# Mutating an antibody against an ASCH domain-containing protein

The binder covers a stretch of loops, strands and a little helix on an ASCH domain-containing protein, where acidic and basic side chains mingle with hydrophobic ones. Every structure and binding effect here is inferred by computation, not observed in an experiment.

Target sequence: MKVLNLIIKQKYFDAILAGRKVQEFREVRPTTIKKLLQLDADGFEVEDEHGNAQPIKYDAIQFYVGYNKDRDSALVEVLGAHCEVFVDADGNPITYEYGKDKGGNPLEWWAEQVVYDLGKVLSHNIRDKSKTI

Starting antibody Fv: VH: DVQLQESGPSLVKPSQTLSLTCSVTGDSISGGKWSWIRKFPGNRLEYMGFVFYTGGANYNPSLKSRISITRDTSKNQYYLDLNSVTTEDTATYYCANVKRQYWGQGTLVTVSA VL: DIVLTQSPATLSVTPGNSVSLSCRASQSVDDFLHWYQQKSHESPRLLIKYASKLLSGIPSRFSGSGSGTDFTLSINSVETEDFGMYFCQQSMFAPPTFGGGTKLEIK

The predicted pose of the binder on its target:
Amino acid sequence: MKVLNLIIKQKYFDAILAGRKVQEFREVRPTTIKKLLQLDADGFEVEDEHGNAQPIKYDAIQFYVGYNKDRDSALVEVLGAHCEVFVDADGNPITYEYGKDKGGNPLEWWAEQVVYDLGKVLSHNIRDKSKTI
Amino acid sequence: DVQLQESGPSLVKPSQTLSLTCSVTGDSISGGKWSWIRKFPGNRLEYMGFVFYTGGANYNPSLKSRISITRDTSKNQYYLDLNSVTTEDTATYYCANVKRQYWGQGTLVTVSA
Amino acid sequence: DIVLTQSPATLSVTPGNSVSLSCRASQSVDDFLHWYQQKSHESPRLLIKYASKLLSGIPSRFSGSGSGTDFTLSINSVETEDFGMYFCQQSMFAPPTFGGGTKLEIK
């Protein structure tokens, strides 16, 4: 079973456990591309018929709330995933500013994300908050 | 095998529009990103832009006011139009799909009075 | 735009010797730096992707290293077929940009 490990805020974690949040969204950035997207043996992104990158096929996501050793966690089934490139009304790919060059000109990155369709909560570990009373 | 072939005029006068065609065989242009890249005298390479599967495009900002990249999926061709050319637009023009590493052979376009 | 500065502009080498080609980025491109070869009258050919990943079918005498702003293409025991232009290219920021090239020629 192939598992993606993600950090998430408590309110979204709670919504997943309650069944209110059924999708998870992760921006494709230079730092996450190899963790999120399929690459072939030569390092090229595997594309669908539209030229969009294809996500790595994870079976589940292990969510953690923060970085503490005694953090809430849940293992959640992944039913599917796809990559989205954001476009404007004319179909042109959208970029956002991701830094500036030495002349102060904007550097840009394509607005792209992976969408995970969430299934059942397979297991969880919720810390005991009764000790704080 | 996938082949990309550039075609169009080899000589264009200043102030005119440079128009090129890329004919693609062995793969469909209805998906992916299909680009134009040029190499100037002195070997400098410049990424010009691409047409997207939506029919939209993305352009190098340095060219945005005068470039258009379009496609005709029924002919499996995509096009470059570069308006208001000057002698500084003299270059070898390549059509390419960079992610799939398809390259045309290149066509030299000279802009001269 | 990200400026890639390649050095030297020309590198003369006797076949059998080893060489290193430099590419320096104006700001960090992490490992989104790729190396192309272009011989006379040919299209560019990708050699190395992501700074150090050698493509299938490229001879093992080619290797790449570096991250951030400083990158190196190395050719161990240059062969006569290796002479030509070499370009680095960054893909972290739009638009993608190329270095000015290094010409590898016979000494």
């Amino acid at each position: 079973m192939k598992v993606l490990n993600l950090i998430i805020k408590q309110k979204y974690f709670d919504a997943i456990l309650a069944g209110r949040k059924v999708q998870e969204f992760r921006e494709v950035r230079p730092t996450t591309i190899k963790k999120l997207l399929q690459l072939d043996a030569d390092g090229f992104e595997v594309e669908d018929e539209h030229g969009n990158a294809q996500p790595i096929k994870y079976d589940a996501i292990q969510f953690y709330v923060g970085y503490n050793k005694d953090r809430d966690s849940a293992l959640v089934e992944v039913l599917g995933a796809h990559c989205e490139v954001f476009v404007d009304a004319d179909g042109n790919p959208i970029t956002y500013e991701y830094g500036k060059d030495k002349g102060g000109n904007p550097l840009e990155w394509w607005a792209e994300q992976v969408v995970y369709d969430l299934g059942k909560v397979l297991s969880h570990n919720i810390r005991d908050k009764s000790k704080t009373i | 095998d996938v082949q990309l072939q550039e075609s169009g005029p080899s000589l264009v006068k200043p102030s005119q529009t440079l128009s090129l065609t890329c004919s693609v065989t062995g793969d469909s242009i209805s998906g992916g990103k299909w680009s134009w890249i040029r190499k100037f005298p002195g070997n400098r390479l410049e990424y010009m832009g691409f047409v997207f599967y939506t029919g939209g495009a993305n352009y190098n900002p340095s060219l945005k006011s005068r470039i258009s990249i379009t496609r005709d999926t029924s002919k499996n061709q995509y096009y470059l139009d570069l308006n208001s050319v000057t002698t500084e637009d003299t270059a070898t023009y390549y059509c390419a799909n960079v992610k799939r590493q398809y390259w045309g052979q290149g066509t030299l376009v000279t802009v001269s009075a | 735009d990200i400026v890639l500065t390649q050095s030297p502009a020309t590198l003369s080498v006797t076949p059998g010797n080893s060489v290193s080609l430099s590419c320096r980025a104006s700001q960090s491109v992490d490992d989104f730096l790729h190396w192309y070869q272009q011989k006379s009258h040919e299209s560019p050919r990708l050699l190395i992707k992501y700074a150090s990943k050698l493509l299938s079918g490229i001879p093992s005498r080619f290797s790449g290293s570096g991250s951030g702003t400083d990158f190196t293409l190395s050719i161990n025991s240059v062969e006569t077929e290796d002479f030509g232009m070499y370009f680095c290219q960054q893909s972290m920021f739009a638009p993608p940009t190329f270095g000015g090239g290094t010409k590898l020629e016979i000494k």

Numbering is sequential along each chain. Antibody residues are marked heavy or light; unmarked residues are the target's. Each candidate is compared with the parent sequence, the best design so far.

## Light Lys53Thr

What does light Lys53Thr do in CDR-L2? The candidate is predicted to bind worse. The lysine lies against Asp42 and Gly43, and threonine may be too short to replace it well, though the new arrangement is too uncertain to tell. The parent sequence stays.

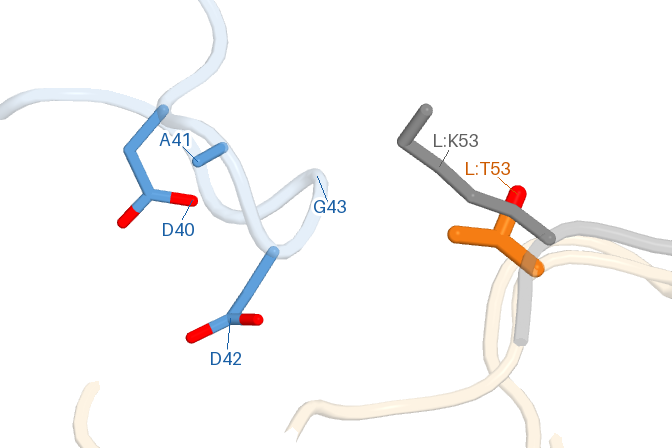
Light Lys53Thr near target Ala41, Asp42 and Gly43, with the old side chain gray, the new one orange and the target's residues blue. Each close-up shows one of several predicted models, with close polar atoms joined by dashes; the text follows the consensus of the predictions, so the two can differ.

## Heavy Lys99Asn

How does heavy Lys99Asn fare in CDR-H3? Predicted affinity is higher, and the mutation is kept. Lysine forms salt bridges with Glu45 and Glu47. Asparagine instead packs against Phe44 and hydrogen-bonds to Glu47 and the Glu45 backbone. A compact amide apparently fits well enough to outweigh the lost charge.

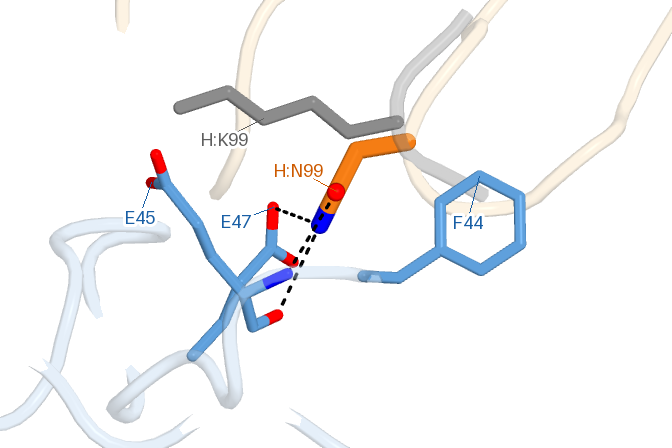
Heavy Lys99Asn with target Phe44, Glu45 and Glu47.

## Light Phe32Ile

What follows from light Phe32Ile in CDR-L1? This candidate is predicted to bind better and becomes the parent sequence. Isoleucine keeps phenylalanine's contact with Pro30 and adds Thr31, while light Met92 trades Pro30 for a backbone hydrogen bond to Tyr98. The smaller hydrophobe may let both loops settle more comfortably.

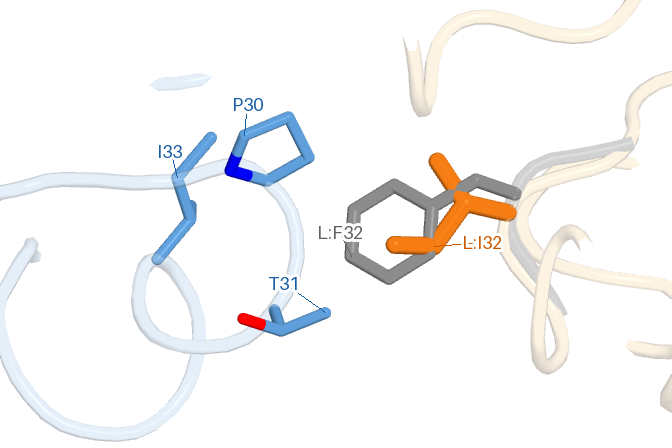
Light Phe32Ile with target Pro30, Thr31 and Ile33.

## Heavy Gly56Arg, light Asp30Leu and light Phe93Tyr

How do heavy Gly56Arg, light Asp30Leu and light Phe93Tyr combine? Predicted affinity is far lower, so none is kept. Light position 30 still only grazes Thr31, and light 93 retains Tyr98 and Leu107. In CDR-H2, arginine engages Gly91 and Pro93, which heavy Thr54 and heavy Phe52 respectively lose. Crowding is plausible, but no mutation is isolated.

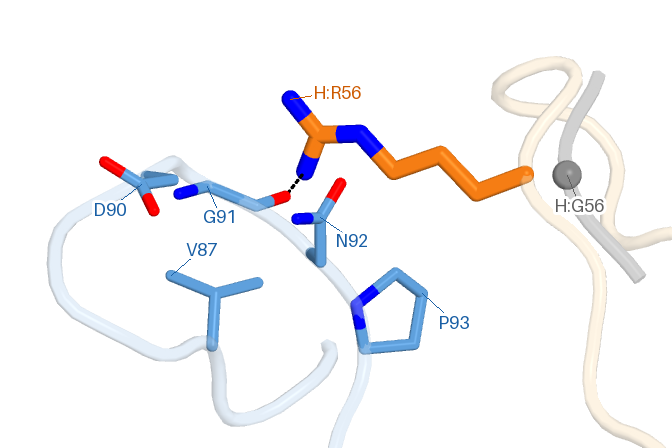
Heavy Gly56Arg with target Asp90, Gly91, Asn92 and Pro93.

## Light Leu55Ile

Does light Leu55Ile matter in CDR-L2? Predicted affinity is about the same, and leucine stays. Leucine touches Asp42 and Phe44, isoleucine only Asp42, so this contact with the ring seems dispensable.

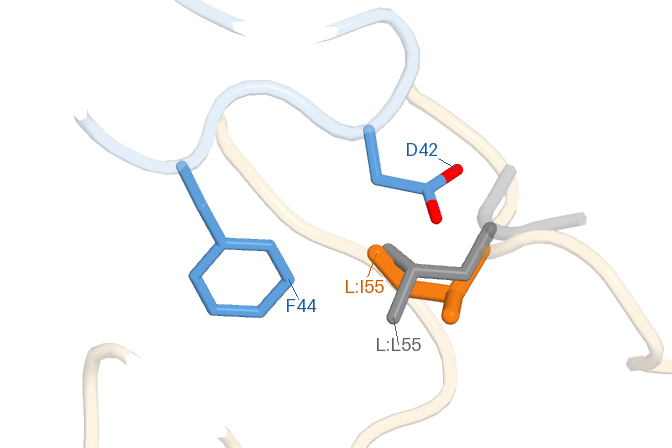
Light Leu55Ile with target Asp42 and Phe44.

## Light Asp30Leu, Lys53Leu and Phe93Tyr

What about light Asp30Leu, Lys53Leu and Phe93Tyr together? The candidate is predicted to bind better, and all three carry forward. Light Leu30 packs on Thr31, which aspartate only brushed. Light Leu53 keeps Asp42 but gives up Gly43 and a hydrogen bond to the Ala41 backbone. In CDR-L3, light Tyr93 retains Tyr98 and Leu107.

Added hydrophobic packing may help, but the credit belongs to the group. Two of these mutations accompanied heavy Gly56Arg, which casts more suspicion on that arginine.

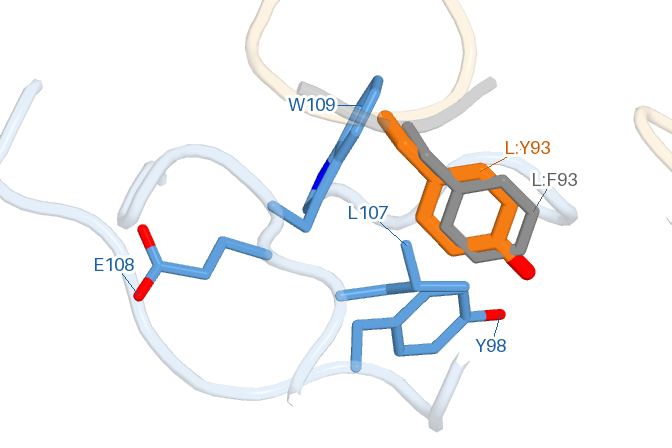
Light Phe93Tyr with target Tyr98, Leu107, Glu108 and Trp109.

## Heavy Arg100Ile

What happens with heavy Arg100Ile in CDR-H3? It is predicted to bind worse, so arginine remains. Arginine packs against Glu47 and pairs with its charge, whereas isoleucine makes no lasting target contact. Heavy Asn99 also loses its bond to Glu45. Both length and positive charge probably matter here.

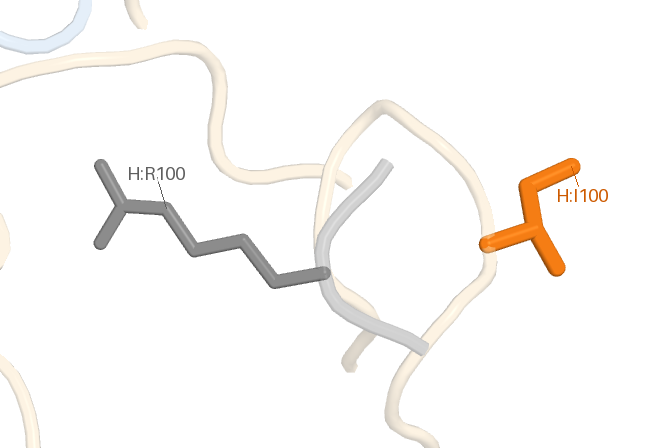
Heavy Arg100Ile, with the old binder laid onto the new pose and no target residue close enough to draw.

## Light Lys49Tyr

How does the framework mutation light Lys49Tyr turn out? Predicted affinity is much lower, and lysine is retained. Lysine lies along Gly43 and Phe44; tyrosine touches only Gly43. Heavy Asn99 also loses Phe44 and Glu45, and heavy Arg100 stops packing on Glu47. The rigid ring may disturb a site that both chains share.

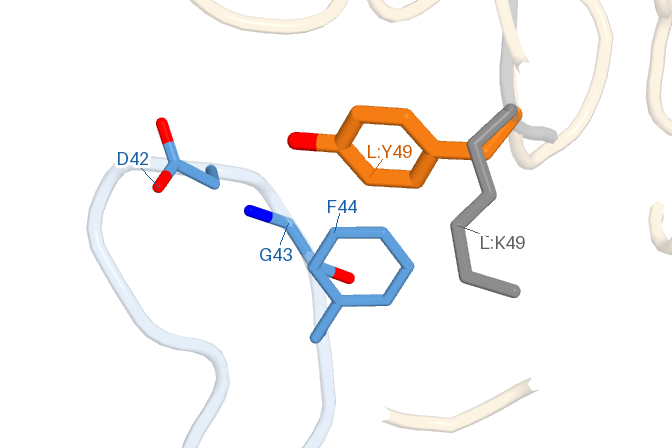
Light Lys49Tyr with target Asp42, Gly43 and Phe44.

## Heavy Ala57Thr

What is the effect of heavy Ala57Thr in CDR-H2? Predicted binding is essentially unchanged, so alanine stays. Both residues hydrogen-bond to Asn92 through their own backbone, which probably explains why the side chain matters little.

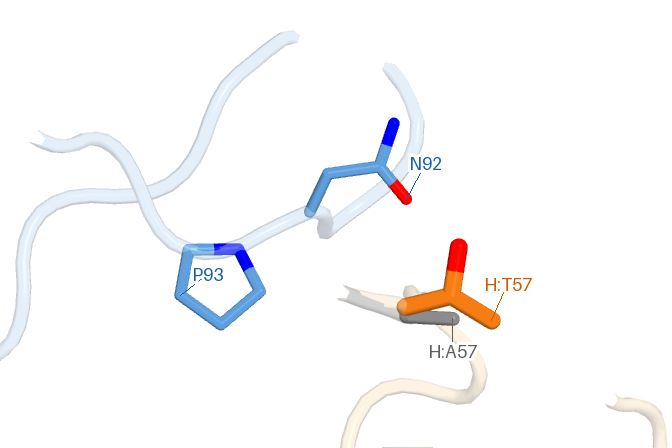
Heavy Ala57Thr with target Asn92 and Pro93.

## Heavy Ala57Thr, heavy Gln101Gly and light Leu55Ile

Where do heavy Ala57Thr, heavy Gln101Gly and light Leu55Ile lead together? Predicted affinity stays about level, and the parent sequence stands. Heavy 57 keeps its bond to Asn92. However, the CDR-H3 glycine only skims Phe44, where glutamine packed, light Ile55 loses that ring, and heavy Asn99 loses Phe44, Glu45 and Glu47. The contacts do not explain why this costs so little.

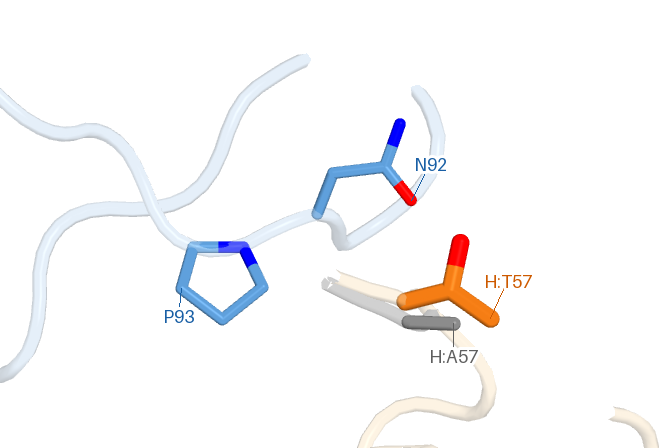
Heavy Ala57Thr, one of this candidate's mutations, with target Asn92 and Pro93.

## Light Leu55Tyr

And light Leu55Tyr? The candidate is predicted to bind about as well, and is not adopted. Tyrosine touches Asp42 and Phe44 as leucine does, though heavy Arg100 loses its packing on Glu47. The position seems to tolerate varied hydrophobic shapes.

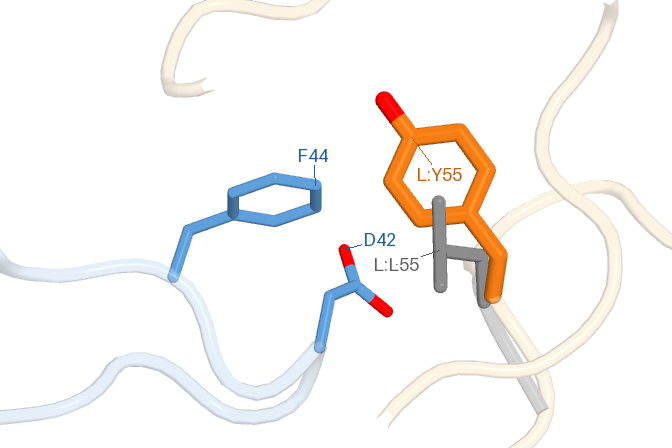
Light Leu55Tyr with target Asp42 and Phe44.

## Light Leu30Pro

What does light Leu30Pro change in CDR-L1? Predicted affinity hardly moves, and leucine stays. Proline largely gives up leucine's contact with Thr31, but light Ile32 and light Met92 now reach that residue and may compensate.

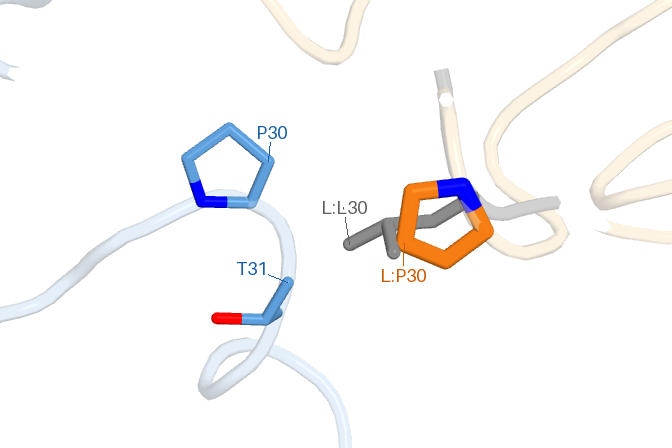
Light Leu30Pro with target Pro30 and Thr31.

## Light Ala94Pro

How does light Ala94Pro perform in CDR-L3? It is predicted to bind better and joins the parent sequence. Alanine touches Trp110 and makes a backbone-to-backbone hydrogen bond with Glu108. Proline loses that bond but packs against Glu108, Trp109 and Trp110. Broader packing, perhaps with a stiffer loop, seems to repay the loss.

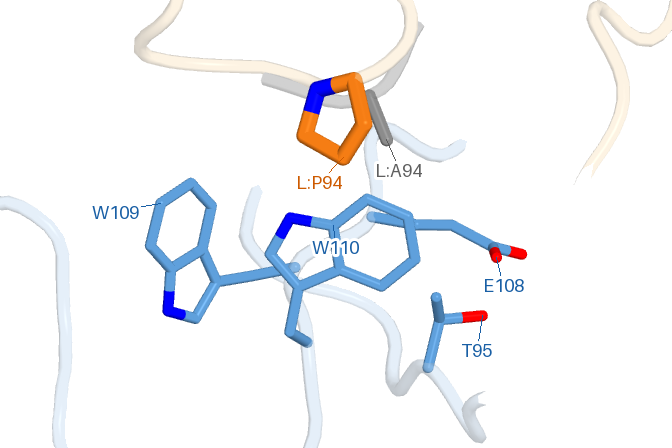
Light Ala94Pro with target Glu108, Trp109 and Trp110.

## Heavy Phe50Met, Asn58Gln and Asn99Asp

What comes of heavy Phe50Met, Asn58Gln and Asn99Asp? This candidate is predicted to bind far worse and is dropped. In CDR-H2, methionine keeps Trp110 but loses Pro93, while glutamine touches Trp110 as asparagine did. Aspartate replaces the amide's hydrogen bonds with a negative charge near Glu47, and heavy Gly32 and heavy Tyr53 lose His50. Repulsion is a likely contributor, though it is not tested alone.

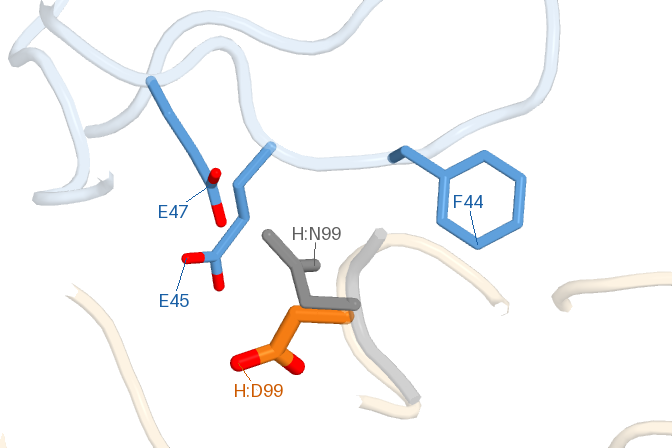
Heavy Asn99Asp with target Phe44, Glu45 and Glu47.

## Heavy Ala57Thr, light Ile32Phe and light Leu53Thr

How do heavy Ala57Thr, light Ile32Phe and light Leu53Thr act together? Predicted affinity is far lower, leaving the parent sequence in place. Heavy 57 keeps Asn92, light 53 keeps Asp42, and light Phe32 adds Ile33 and Trp109 to Pro30. Yet heavy Asn99 loses Phe44 and Glu45, and heavy Arg100 its packing on Glu47. Earlier single mutations point toward the light-chain changes, without settling their shares.

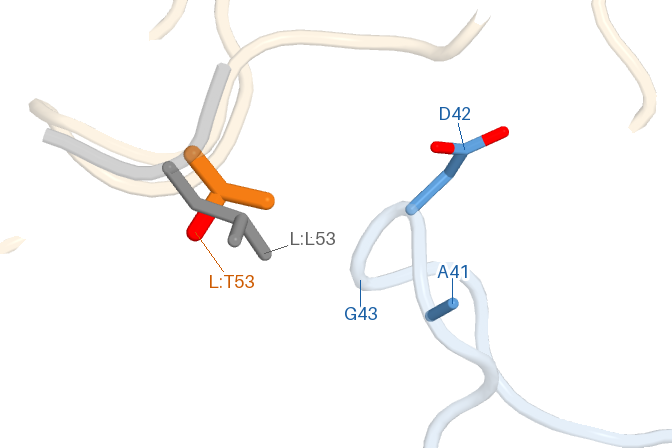
Light Leu53Thr with target Ala41, Asp42 and Gly43.

## The resulting design

The best design carries heavy Lys99Asn and light Asp30Leu, Phe32Ile, Lys53Leu, Phe93Tyr and Ala94Pro. It is predicted to bind far better than the start, with a confidently modelled interface.

Final sequence: VH: DVQLQESGPSLVKPSQTLSLTCSVTGDSISGGKWSWIRKFPGNRLEYMGFVFYTGGANYNPSLKSRISITRDTSKNQYYLDLNSVTTEDTATYYCANVNRQYWGQGTLVTVSA VL: DIVLTQSPATLSVTPGNSVSLSCRASQSVLDILHWYQQKSHESPRLLIKYASLLLSGIPSRFSGSGSGTDFTLSINSVETEDFGMYFCQQSMYPPPTFGGGTKLEIK

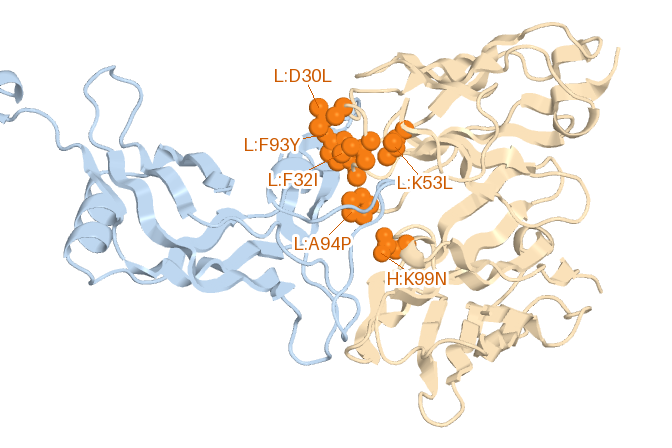
The whole final complex, with the target pale blue, the binder pale orange and side chains that differ from the start as orange spheres.

## What this target wants

Around Phe44, Glu45 and Glu47, the predictions favor a neutral amide at heavy 99, a long positive side chain at heavy 100 and a slender lysine at light 49. They also favor compact hydrophobes: isoleucine at light 32 against Pro30, and proline at light 94 against Glu108, Trp109 and Trp110.

Leucines at light 30 and 53 and tyrosine at light 93 are supported only as a group. Aromatics at heavy 50, 52 and 53 cover Trp110, Pro93 and His50, and light Asp31 pairs with Lys34, though none is tested alone. Light 30, light 55 and heavy 57 tolerate some variation.

The predictions argue against tyrosine at light 49, phenylalanine at light 32, threonine at light 53 and isoleucine at heavy 100. Less certainly, they discourage bulk at heavy 56 and a negative charge at heavy 99.